Interviewer: What is the target, and where does the binder sit?

Designer: It is the RNA polymerase sigma-H factor from Chloroflexota, possibly one domain of it. A 65-residue minibinder lies across a mostly helical site, where hydrophobic patches are bordered by charged residues. All structures and outcomes here are model predictions, unverified by measurement.

Interviewer: The target sequence is: MVDEHDLIVRAQRGEVQAYEQLVQQYEQIAFRVAYLITHEEHEAADAAQDAFLRAYRALGSFKQGQPFRPWLLRIVTNTALNRLQAAQRRDRMNERYTRQVILENGHLTIEGLAVKHEQQQRLIAAVGQLSSDQQALIALRYFLELPEAEVAAALNIPRGTVKSRLHRTLAKLREIIQRDYPDLIELTQHG

The starting binder, our first parent sequence, is: DPFDSPADAPLSPEERRLARLLRKNYRKMTENLNAAPGLEAFSKRLRRAVRDFGDGGPAARRAKQ

The predicted pose of the binder on its target:
Amino acid sequence: MVDEHDLIVRAQRGEVQAYEQLVQQYEQIAFRVAYLITHEEHEAADAAQDAFLRAYRALGSFKQGQPFRPWLLRIVTNTALNRLQAAQRRDRMNERYTRQVILENGHLTIEGLAVKHEQQQRLIAAVGQLSSDQQALIALRYFLELPEAEVAAALNIPRGTVKSRLHRTLAKLREIIQRDYPDLIELTQHG
Amino acid sequence: DPFDSPADAPLSPEERRLARLLRKNYRKMTENLNAAPGLEAFSKRLRRAVRDFGDGGPAARRAKQ
């Protein structure tokens, strides 16, 4: 079993095989972060792959003693956000495909699997209405469950700022959910 | 900032090898997301956080018991 610090040093020296082992350790979490941001699994895979190439090129600048995981996930987050902005400029076809899938189902009846997917899809859609910075914050704090210190490092913001930004982000998300998807959290007095 | 834009240069031979490895593993990544329990756990945690954030406390729920 090889120490992560050793893999980083070897990869910085040009040993591609050491970097491939780092990729194997982080590919699942990188993919999941990208998925929360892109909302589409193939785009999430593309974003994660692009991020690993970017991280490889930037690895020589990574300073030993800094936490590697937050550093890598910042690159994943930024890569996914940049690709989302580019896709918004480019792709009217994907919007048409999404509408066509909804129309094909008519009554939105997809079997028992659809109930769970529907709740997850609606929550992801609500998160998608947040600003890009707020979406990254949700992904790091709630999908990855990073402690606030690691969130701060990943976003390159002061640690004290993470708590206040989370507060504002949750307030906004609550407003969106109450207006567009009120049954997701059952905040009503109808209890 | 090396975190923000290292990717515009042409790929080196080592980077091309890495890109092929990543493409080879592409299907595995997408299959794991479809089966991943992490999305369900994320949904539960985030919904709970939103519920608890706006709640003035459990007083309304206790009043109904």
């Amino acid at each position: 079993m090889v120490d992560e610090h050793d893999l980083i040093v070897r990869a910085q020296r040009g040993e591609v095989q050491a970097y491939e082992q780092l990729v194997q350790q982080y590919e699942q979490i990188a993919f999941r972060v990208a998925y929360l941001i892109t909302h589409e699994e193939h785009e999430a895979a593309d974003a994660a792959q692009d991020a690993f190439l970017r991280a490889y090129r930037a690895l020589g600048s990574f300073k030993q003693g800094q936490p590697f995981r937050p550093w890598l996930l910042r690159i994943v987050t930024n890569t996914a956000l940049n690709r989302l902005q580019a896709a918004q400029r480019r792709d009217r076809m994907n919007e048409r495909y999404t509408r066509q899938v909804i129309l094909e189902n008519g009554h939105l009846t997809i079997e028992g699997l659809a109930v769970k997917h529907e709740q997850q899809q609606r929550l992801i859609a609500a998160v998608g209405q947040l600003s890009s910075d707020q979406q990254a914050l949700i992904a790091l704090r709630y999908f990855l469950e990073l402690p606030e210190a690691e969130v701060a490092a990943a976003l390159n913001i002061p640690r004290g700022t993470v708590k206040s930004r989370l507060h504002r982000t949750l307030a906004k998300l609550r407003e969106i959910i109450q207006r567009d998807y009120p049954d997701l959290i059952e905040l009503t007095q109808h209890g | 900032d090396p975190f923000d834009s290292p990717a515009d240069a042409p790929l080196s031979p080592e980077e091309r090898r890495l890109a092929r490895l990543l493409r080879k593993n592409y299907r595995k990544m997408t299959e794991n997301l479809n089966a991943a329990p992490g999305l369900e756990a994320f949904s539960k945690r985030l919904r709970r956080a939103v519920r608890d954030f706006g709640d003035g406390g459990p007083a309304a729920r206790r009043a109904k018991q």

Is the Leu33Val candidate a poorer binder than that parent?

Designer: No, it is predicted to be better, and it becomes the parent sequence. In the binder's second helix, Leu33 touches target Phe31, Tyr35 and Glu41, while the shorter valine keeps only Glu41. Binder Arg17 and Leu22 gain contacts with target Val16 and Val23, so the benefit may come from a shifted fit elsewhere.

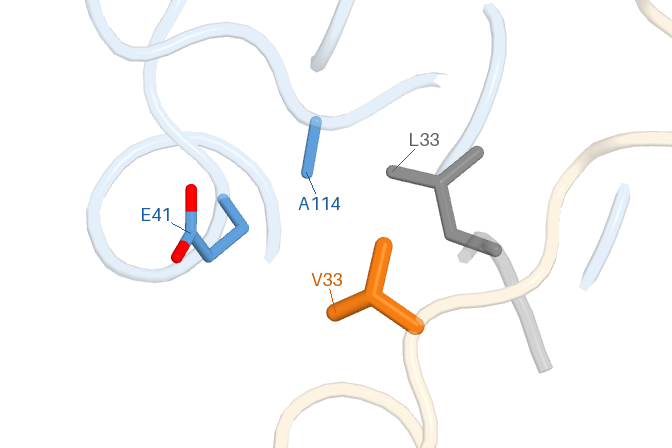
Leu33Val near target Glu41 and Ala114, with the old binder overlaid on the new pose, the old side chain gray, the new one orange and target residues blue. Dashes in these pictures mark polar contacts in a single prediction; the discussion ignores those that don't recur across predictions.

Interviewer: Is Tyr26Glu + Leu46Tyr + Phe53Val beneficial, detrimental or neutral?

Designer: Strongly detrimental in the prediction, with no reliable placement of the binder. In the parent, first-helix Tyr26 nestles among target Phe31, Ala45 and Phe52. In the third helix, Leu46 meets target Leu123, Ile138, Tyr142 and Leu173, and Phe53 meets target His167, Leu170 and Ala171. Added charge, crowding or lost bulk could each disrupt this packing.

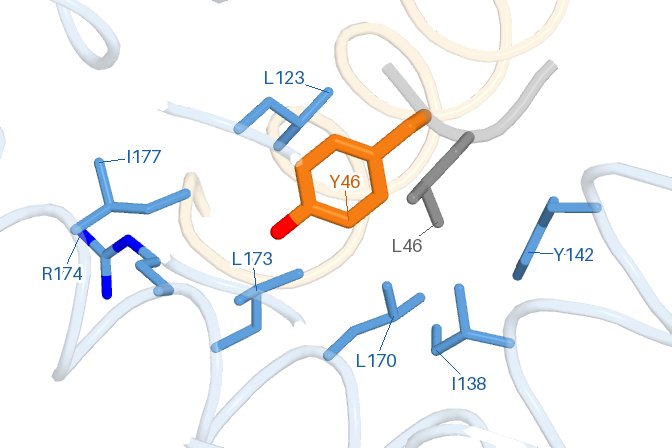
Leu46Tyr among target Leu123, Ile138, Tyr142 and Leu173.

Interviewer: Is the binder improved by Glu14Asp + Pro37Leu?

Designer: It appears so, by a large predicted margin, and both substitutions carry forward. Binder Pro37 only grazes target Arg32, whereas leucine lies against Phe31, Arg32, Tyr35 and Phe143. The backbones of binder residues 36 and 37 also gain hydrogen bonds to the target. In the first helix, Asp14 keeps target Val16 but loses Tyr56. Leucine filling an aromatic patch is the likelier explanation, though the pair changes together.

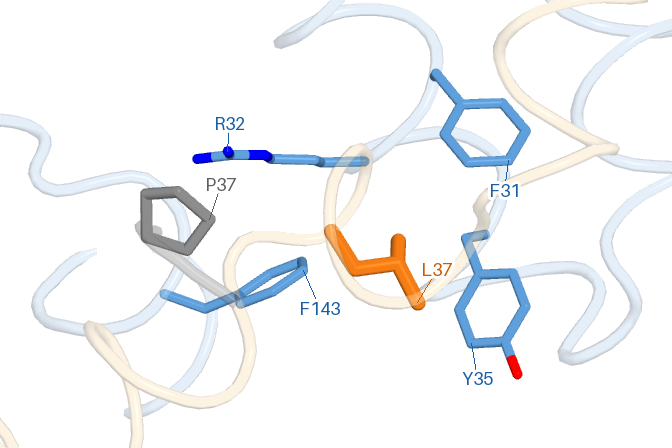
Pro37Leu near target Phe31, Arg32, Tyr35 and Phe143, with the old binder overlaid on the new pose.

Interviewer: Good or bad for binding: Leu21Phe + Asn25Arg + Phe53Leu?

Designer: Neither, as modelled, so the parent stays. Binder Phe21 adds target Val23 and Gln24, Arg25 trades a hydrogen bond to target Glu27 for a salt bridge, and Leu53 keeps phenylalanine's partners. Binder Val50 loses its backbone hydrogen bond to target Arg174. The added contacts bring no net gain.

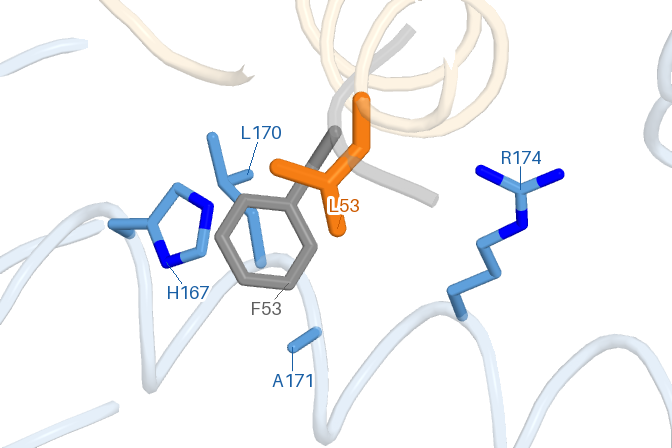
Phe53Leu beside target His167, Leu170 and Ala171.

Interviewer: Is binding worse or better with Ala36Tyr?

Designer: Neither; predicted binding is about unchanged, and alanine stays. This second-helix tyrosine keeps target Phe31 and the backbone bond to Arg32, but rests against Gln28 instead of hydrogen bonding to it. The ring seems tolerated without adding much.

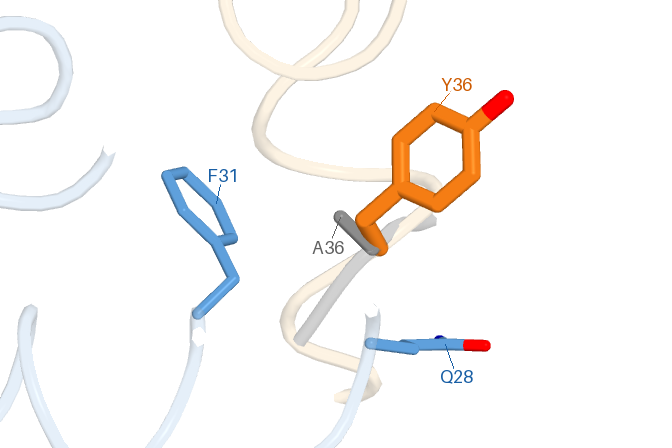
Ala36Tyr beside target Gln28 and Phe31.

Interviewer: Does Thr30Arg + Leu37Pro + Phe53Leu make a poorer binder than the parent sequence?

Designer: Yes, a far poorer one by prediction. Binder Pro37 gives up the aromatic patch, and neighbouring Ala36 loses target Gln28 and Phe31. Binder Arg30 exchanges target Glu41 for Ala45, while Leu53 preserves its position's contacts. Proline, which lacks both leucine's reach and a backbone amide hydrogen, is the main suspect.

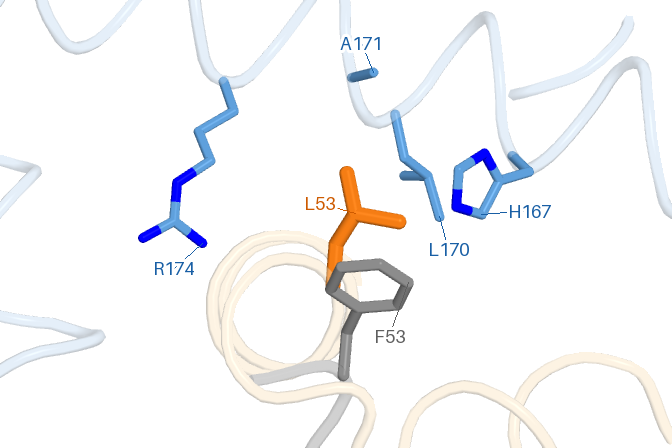
Phe53Leu with target His167, Leu170, Ala171 and Arg174.

Interviewer: How would you label Val33Leu + Asp55Asn?

Designer: Neutral in the model, so it is not kept. Binder Leu33 regains target Phe31 and Tyr35, and position 55 has no lasting contact either way. Valine's earlier advantage may depend on the surrounding sequence.

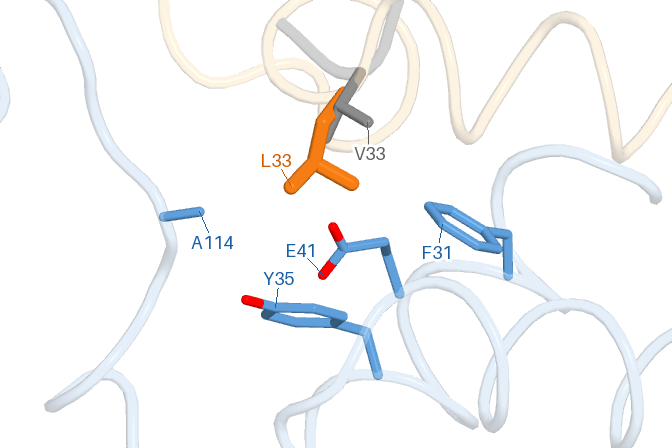
Val33Leu near target Phe31, Tyr35 and Glu41.

Interviewer: Does Leu37Glu improve the binder?

Designer: It appears not; predicted binding worsens greatly. Glutamate merely brushes target Arg32 and Phe143 and loses Phe31 and Tyr35, while the backbone hydrogen bonds from binder residues 36 and 37 disappear. This single substitution isolates the importance of Leu37. A carboxylate is costly to strip of water, and probably suits this aromatic patch poorly.

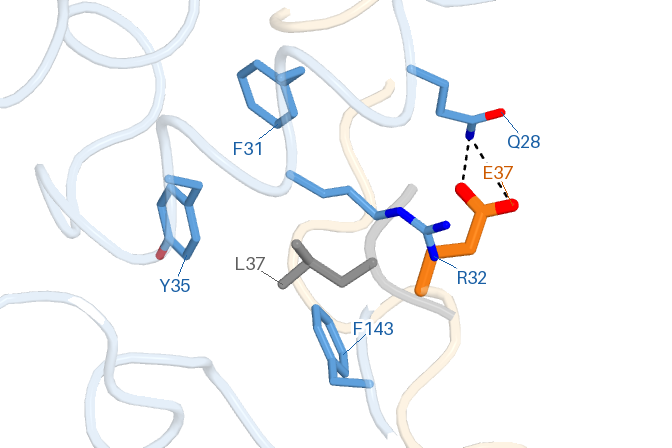
Leu37Glu near target Phe31, Arg32, Tyr35 and Phe143.

Interviewer: Is Val33Leu + Ala35Glu + Phe53Ala good or bad for binding?

Designer: Good, according to the prediction, and this becomes the parent sequence. Binder Leu33 again reaches target Phe31 and Tyr35. Binder Glu35, like alanine, hardly meets target Gln28 and Arg32, and Ala53 retains only target Leu170. Glutamate might be drawn to that nearby arginine, but the contacts do not clearly explain the gain.

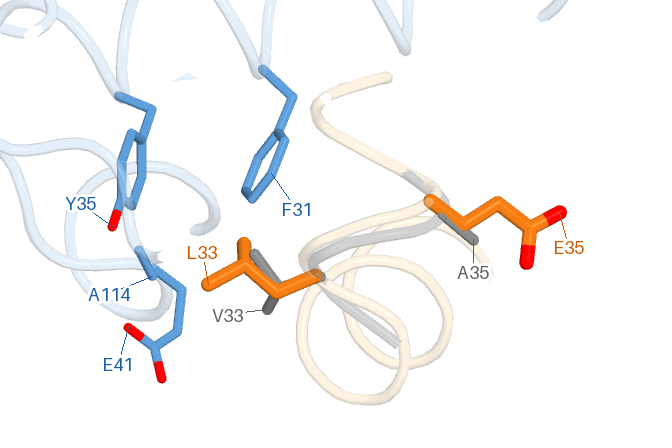
Val33Leu + Ala35Glu with target Phe31, Tyr35 and Glu41.

Interviewer: Worse or better with Phe3Asp + Asp14Glu + Tyr26Phe?

Designer: Neither; computed binding is about level, and the parent stands. Binder position 3, in the opening loop, has no stable partner, and Glu14 only skims target Val16. Binder Phe26 keeps tyrosine's packing without its hydrogen bond to the backbone of target Glu27, suggesting that the ring matters more than the hydroxyl.

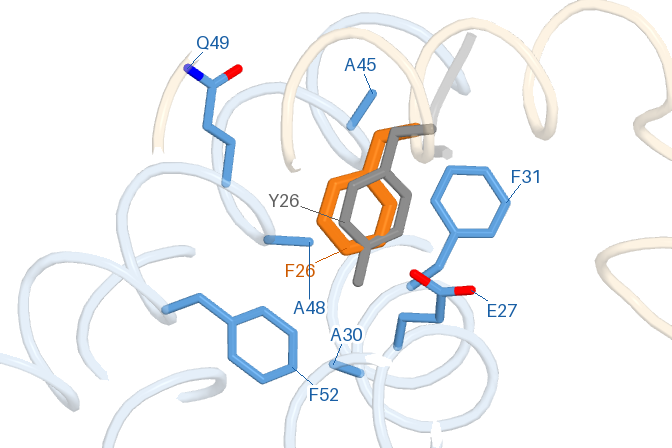
Tyr26Phe among target Glu27, Phe31, Ala45 and Phe52.

Interviewer: Is the Leu11Trp + Ala36Val candidate a poorer binder?

Designer: Yes, it is predicted to be poorer. In the binder's loop, Trp11 reaches target Leu53, where leucine had little contact. Binder Val36 adds packing and a backbone bond to target Gln28, but binder Arg17 loses its packing against target Glu20. Valine's branching may strain the helix, though neither substitution is isolated.

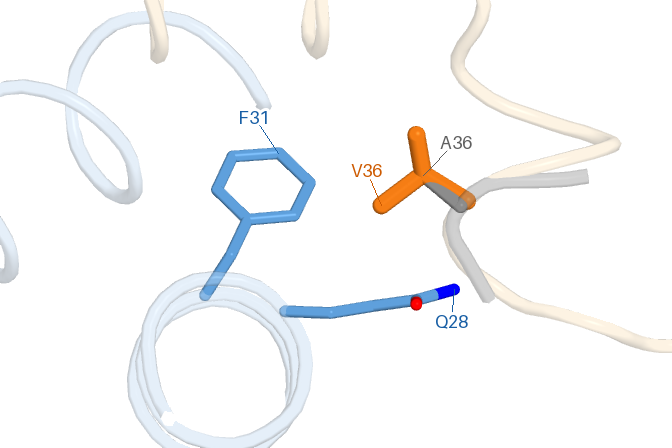
Ala36Val beside target Gln28 and Phe31.

Interviewer: Which label fits Arg23Ser + Ala36Thr + Arg45Ile?

Designer: Detrimental, as modelled. Binder Ile45 touches target Tyr142 but forfeits arginine's salt bridge to target Glu145. Binder Thr36 adds a backbone bond to target Gln28, and position 23 remains peripheral. The lost charge pair, or another branched residue at 36, could be responsible.

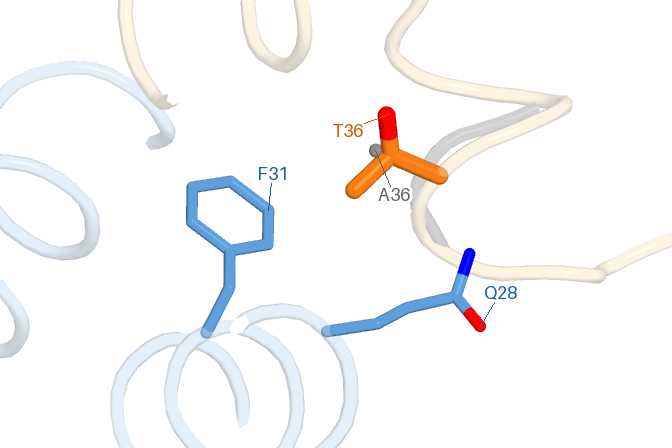
Ala36Thr beside target Gln28 and Phe31.

Interviewer: Is the binder improved by Leu22Ser?

Designer: It appears not; binding is expected to weaken. From the first helix, Leu22 sits against target Val23, Gln49, Phe52 and Leu53, and serine keeps only Gln49. Binder Tyr26 also loses target Phe52. A small polar side chain probably leaves this hydrophobic hollow underfilled.

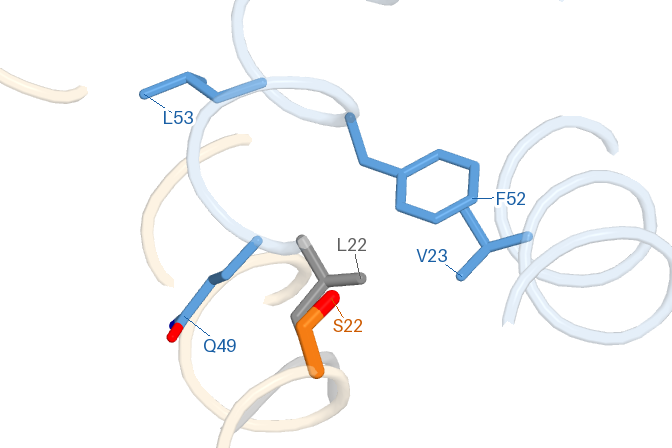
Leu22Ser among target Val23, Gln49, Phe52 and Leu53.

Interviewer: Good or bad: Leu33Phe + Arg51Trp?

Designer: Bad for predicted binding. Binder Phe33 has the same partners as leucine, while nearby Thr30 loses target Glu41. Binder Trp51 finds target Ile185, where arginine made only glancing contacts. Extra bulk at 33 or lost charge at 51 may matter, but the contacts leave the cause unclear.

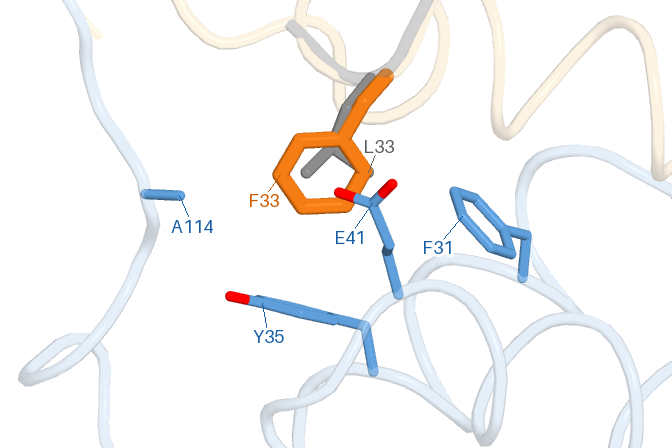
Leu33Phe near target Phe31, Tyr35 and Glu41.

Interviewer: Is binding worse or better with Phe3Lys + Pro6Arg + Val50Trp?

Designer: Worse, the model predicts. The two loop positions scarcely engage the target before or after. Binder Trp50 adds target Leu170 to Leu173, Arg174 and Ile177, but loses the backbone bond to Arg174, and binder Arg47 leaves target Leu123. The large ring may displace the third helix.

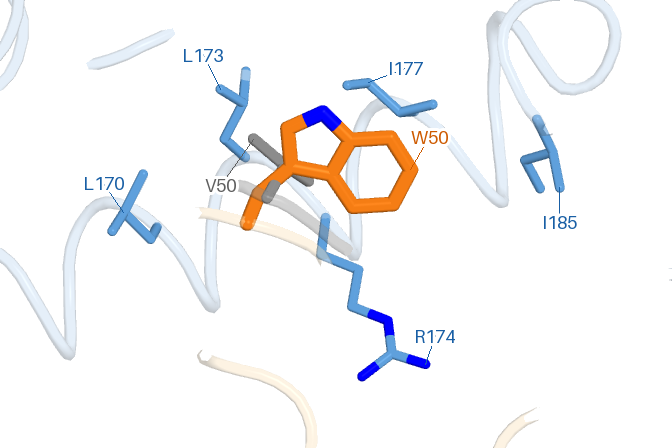
Val50Trp among target Leu170, Leu173, Arg174 and Ile177.

Interviewer: Is Pro2Trp + Ser43Phe + Gly54Asp poorer than the parent sequence?

Designer: No, it is predicted to be about equivalent, and is not kept. Binder Phe43 covers target Val115, Gln120, Leu123 and Ile124, a surface serine hardly reaches, while positions 2 and 54 remain largely free. Binder Leu46, Arg47 and Val50 lose target Tyr142, Leu123 and Ile177 respectively, perhaps offsetting the new packing.

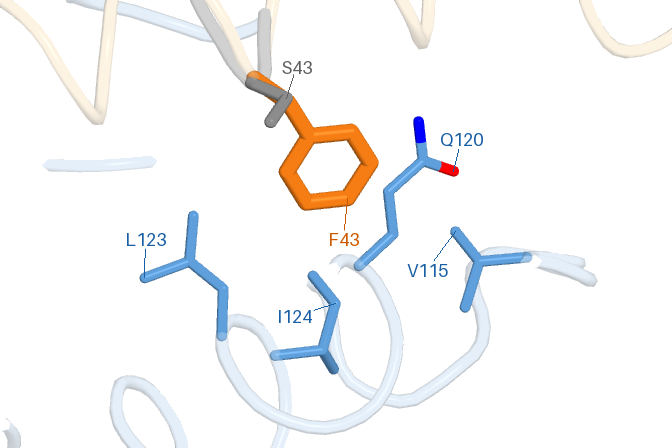
Ser43Phe near target Val115, Gln120, Leu123 and Ile124.

Interviewer: Beneficial, detrimental or neutral: Ala9Gln + Asn25Lys + Arg47Ser?

Designer: Detrimental in the prediction. Binder Arg47 lies along target Leu123 and hydrogen bonds to Gln119 and the Gly191 backbone; serine replaces all that with packing against target Leu187 and Thr188. Binder Lys25 swaps a hydrogen bond for a salt bridge with target Glu27, and loop residue Gln9 has no steady partner. Losing arginine's reach is a plausible cause.

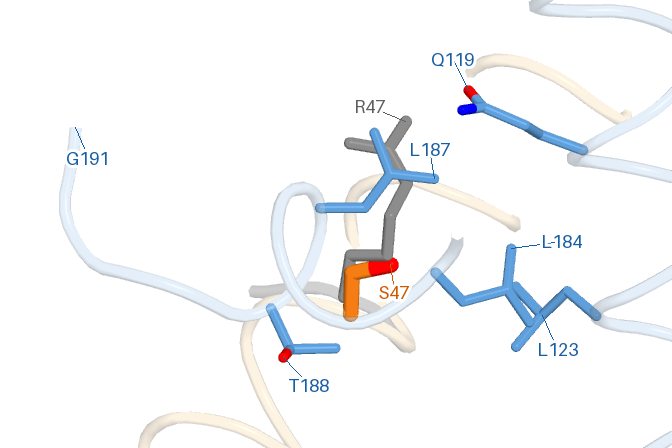
Arg47Ser near target Gln119, Leu123, Leu187, Thr188 and Gly191.

Interviewer: Does Tyr26Phe + Phe42Tyr improve the binder?

Designer: It appears not; modelled binding worsens. Binder Phe26 again keeps its packing and loses its hydrogen bond. In the third helix, Tyr42 retains target Ile138, Tyr142 and Phe143 but loses Ile110. Since Tyr26Phe also occurs in a neutral candidate, suspicion falls on the new hydroxyl in hydrophobic surroundings at 42.

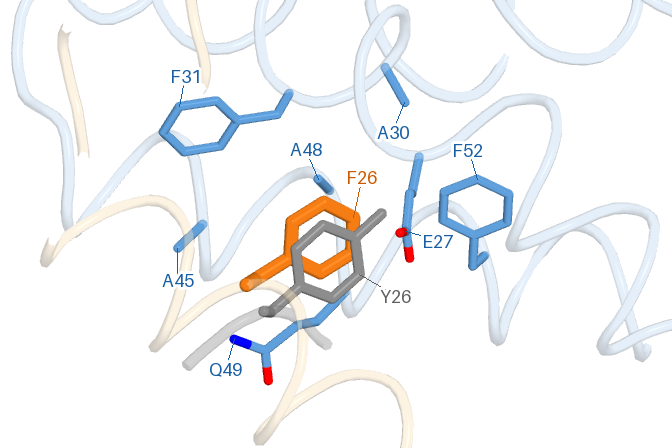
Tyr26Phe with target Glu27, Phe31, Gln49 and Phe52.

Interviewer: Which candidate ranks best overall?

Designer: The one made by Val33Leu + Ala35Glu + Phe53Ala, predicted to bind far better than the start. With position 33 back to leucine, its net change is Glu14Asp + Ala35Glu + Pro37Leu + Phe53Ala.

Its sequence is: DPFDSPADAPLSPDERRLARLLRKNYRKMTENLNEALGLEAFSKRLRRAVRDAGDGGPAARRAKQ

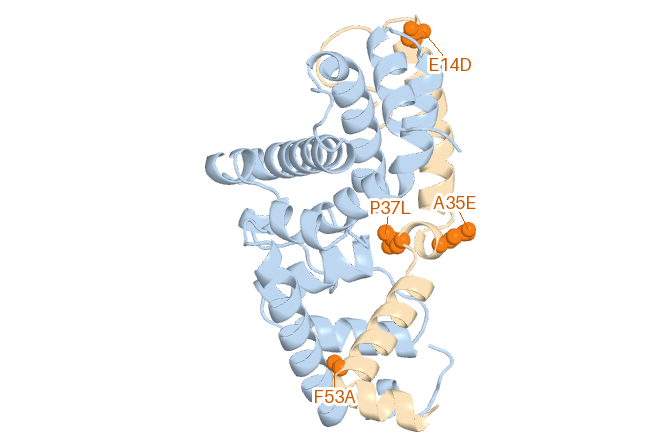
The whole final complex, with the target pale blue, the binder pale orange and side chains that differ from the start as orange spheres.

Interviewer: What does this target want from a binder?

Designer: The predictions favor well-fitted hydrophobic side chains on all three binder helices. The clearest cases are Leu37, against target Phe31, Tyr35 and Phe143, and Leu22, against target Val23, Phe52 and Leu53. Combined substitutions suggest keeping an aromatic ring at binder position 26, leucine or valine at 33, and Phe42, Leu46 and Val50. They also favor binder Arg45 and Arg47, which reach target Glu145 and Gln119. Binder position 53 can be as small as alanine.

The predictions argue against glutamate at binder position 37 and serine at 22. Less certainly, they disfavor proline at 37, valine or threonine at 36, tyrosine at 42 and tryptophan at 50. Added bulk often makes new contacts without improving predicted binding, so preserving the existing fit comes first.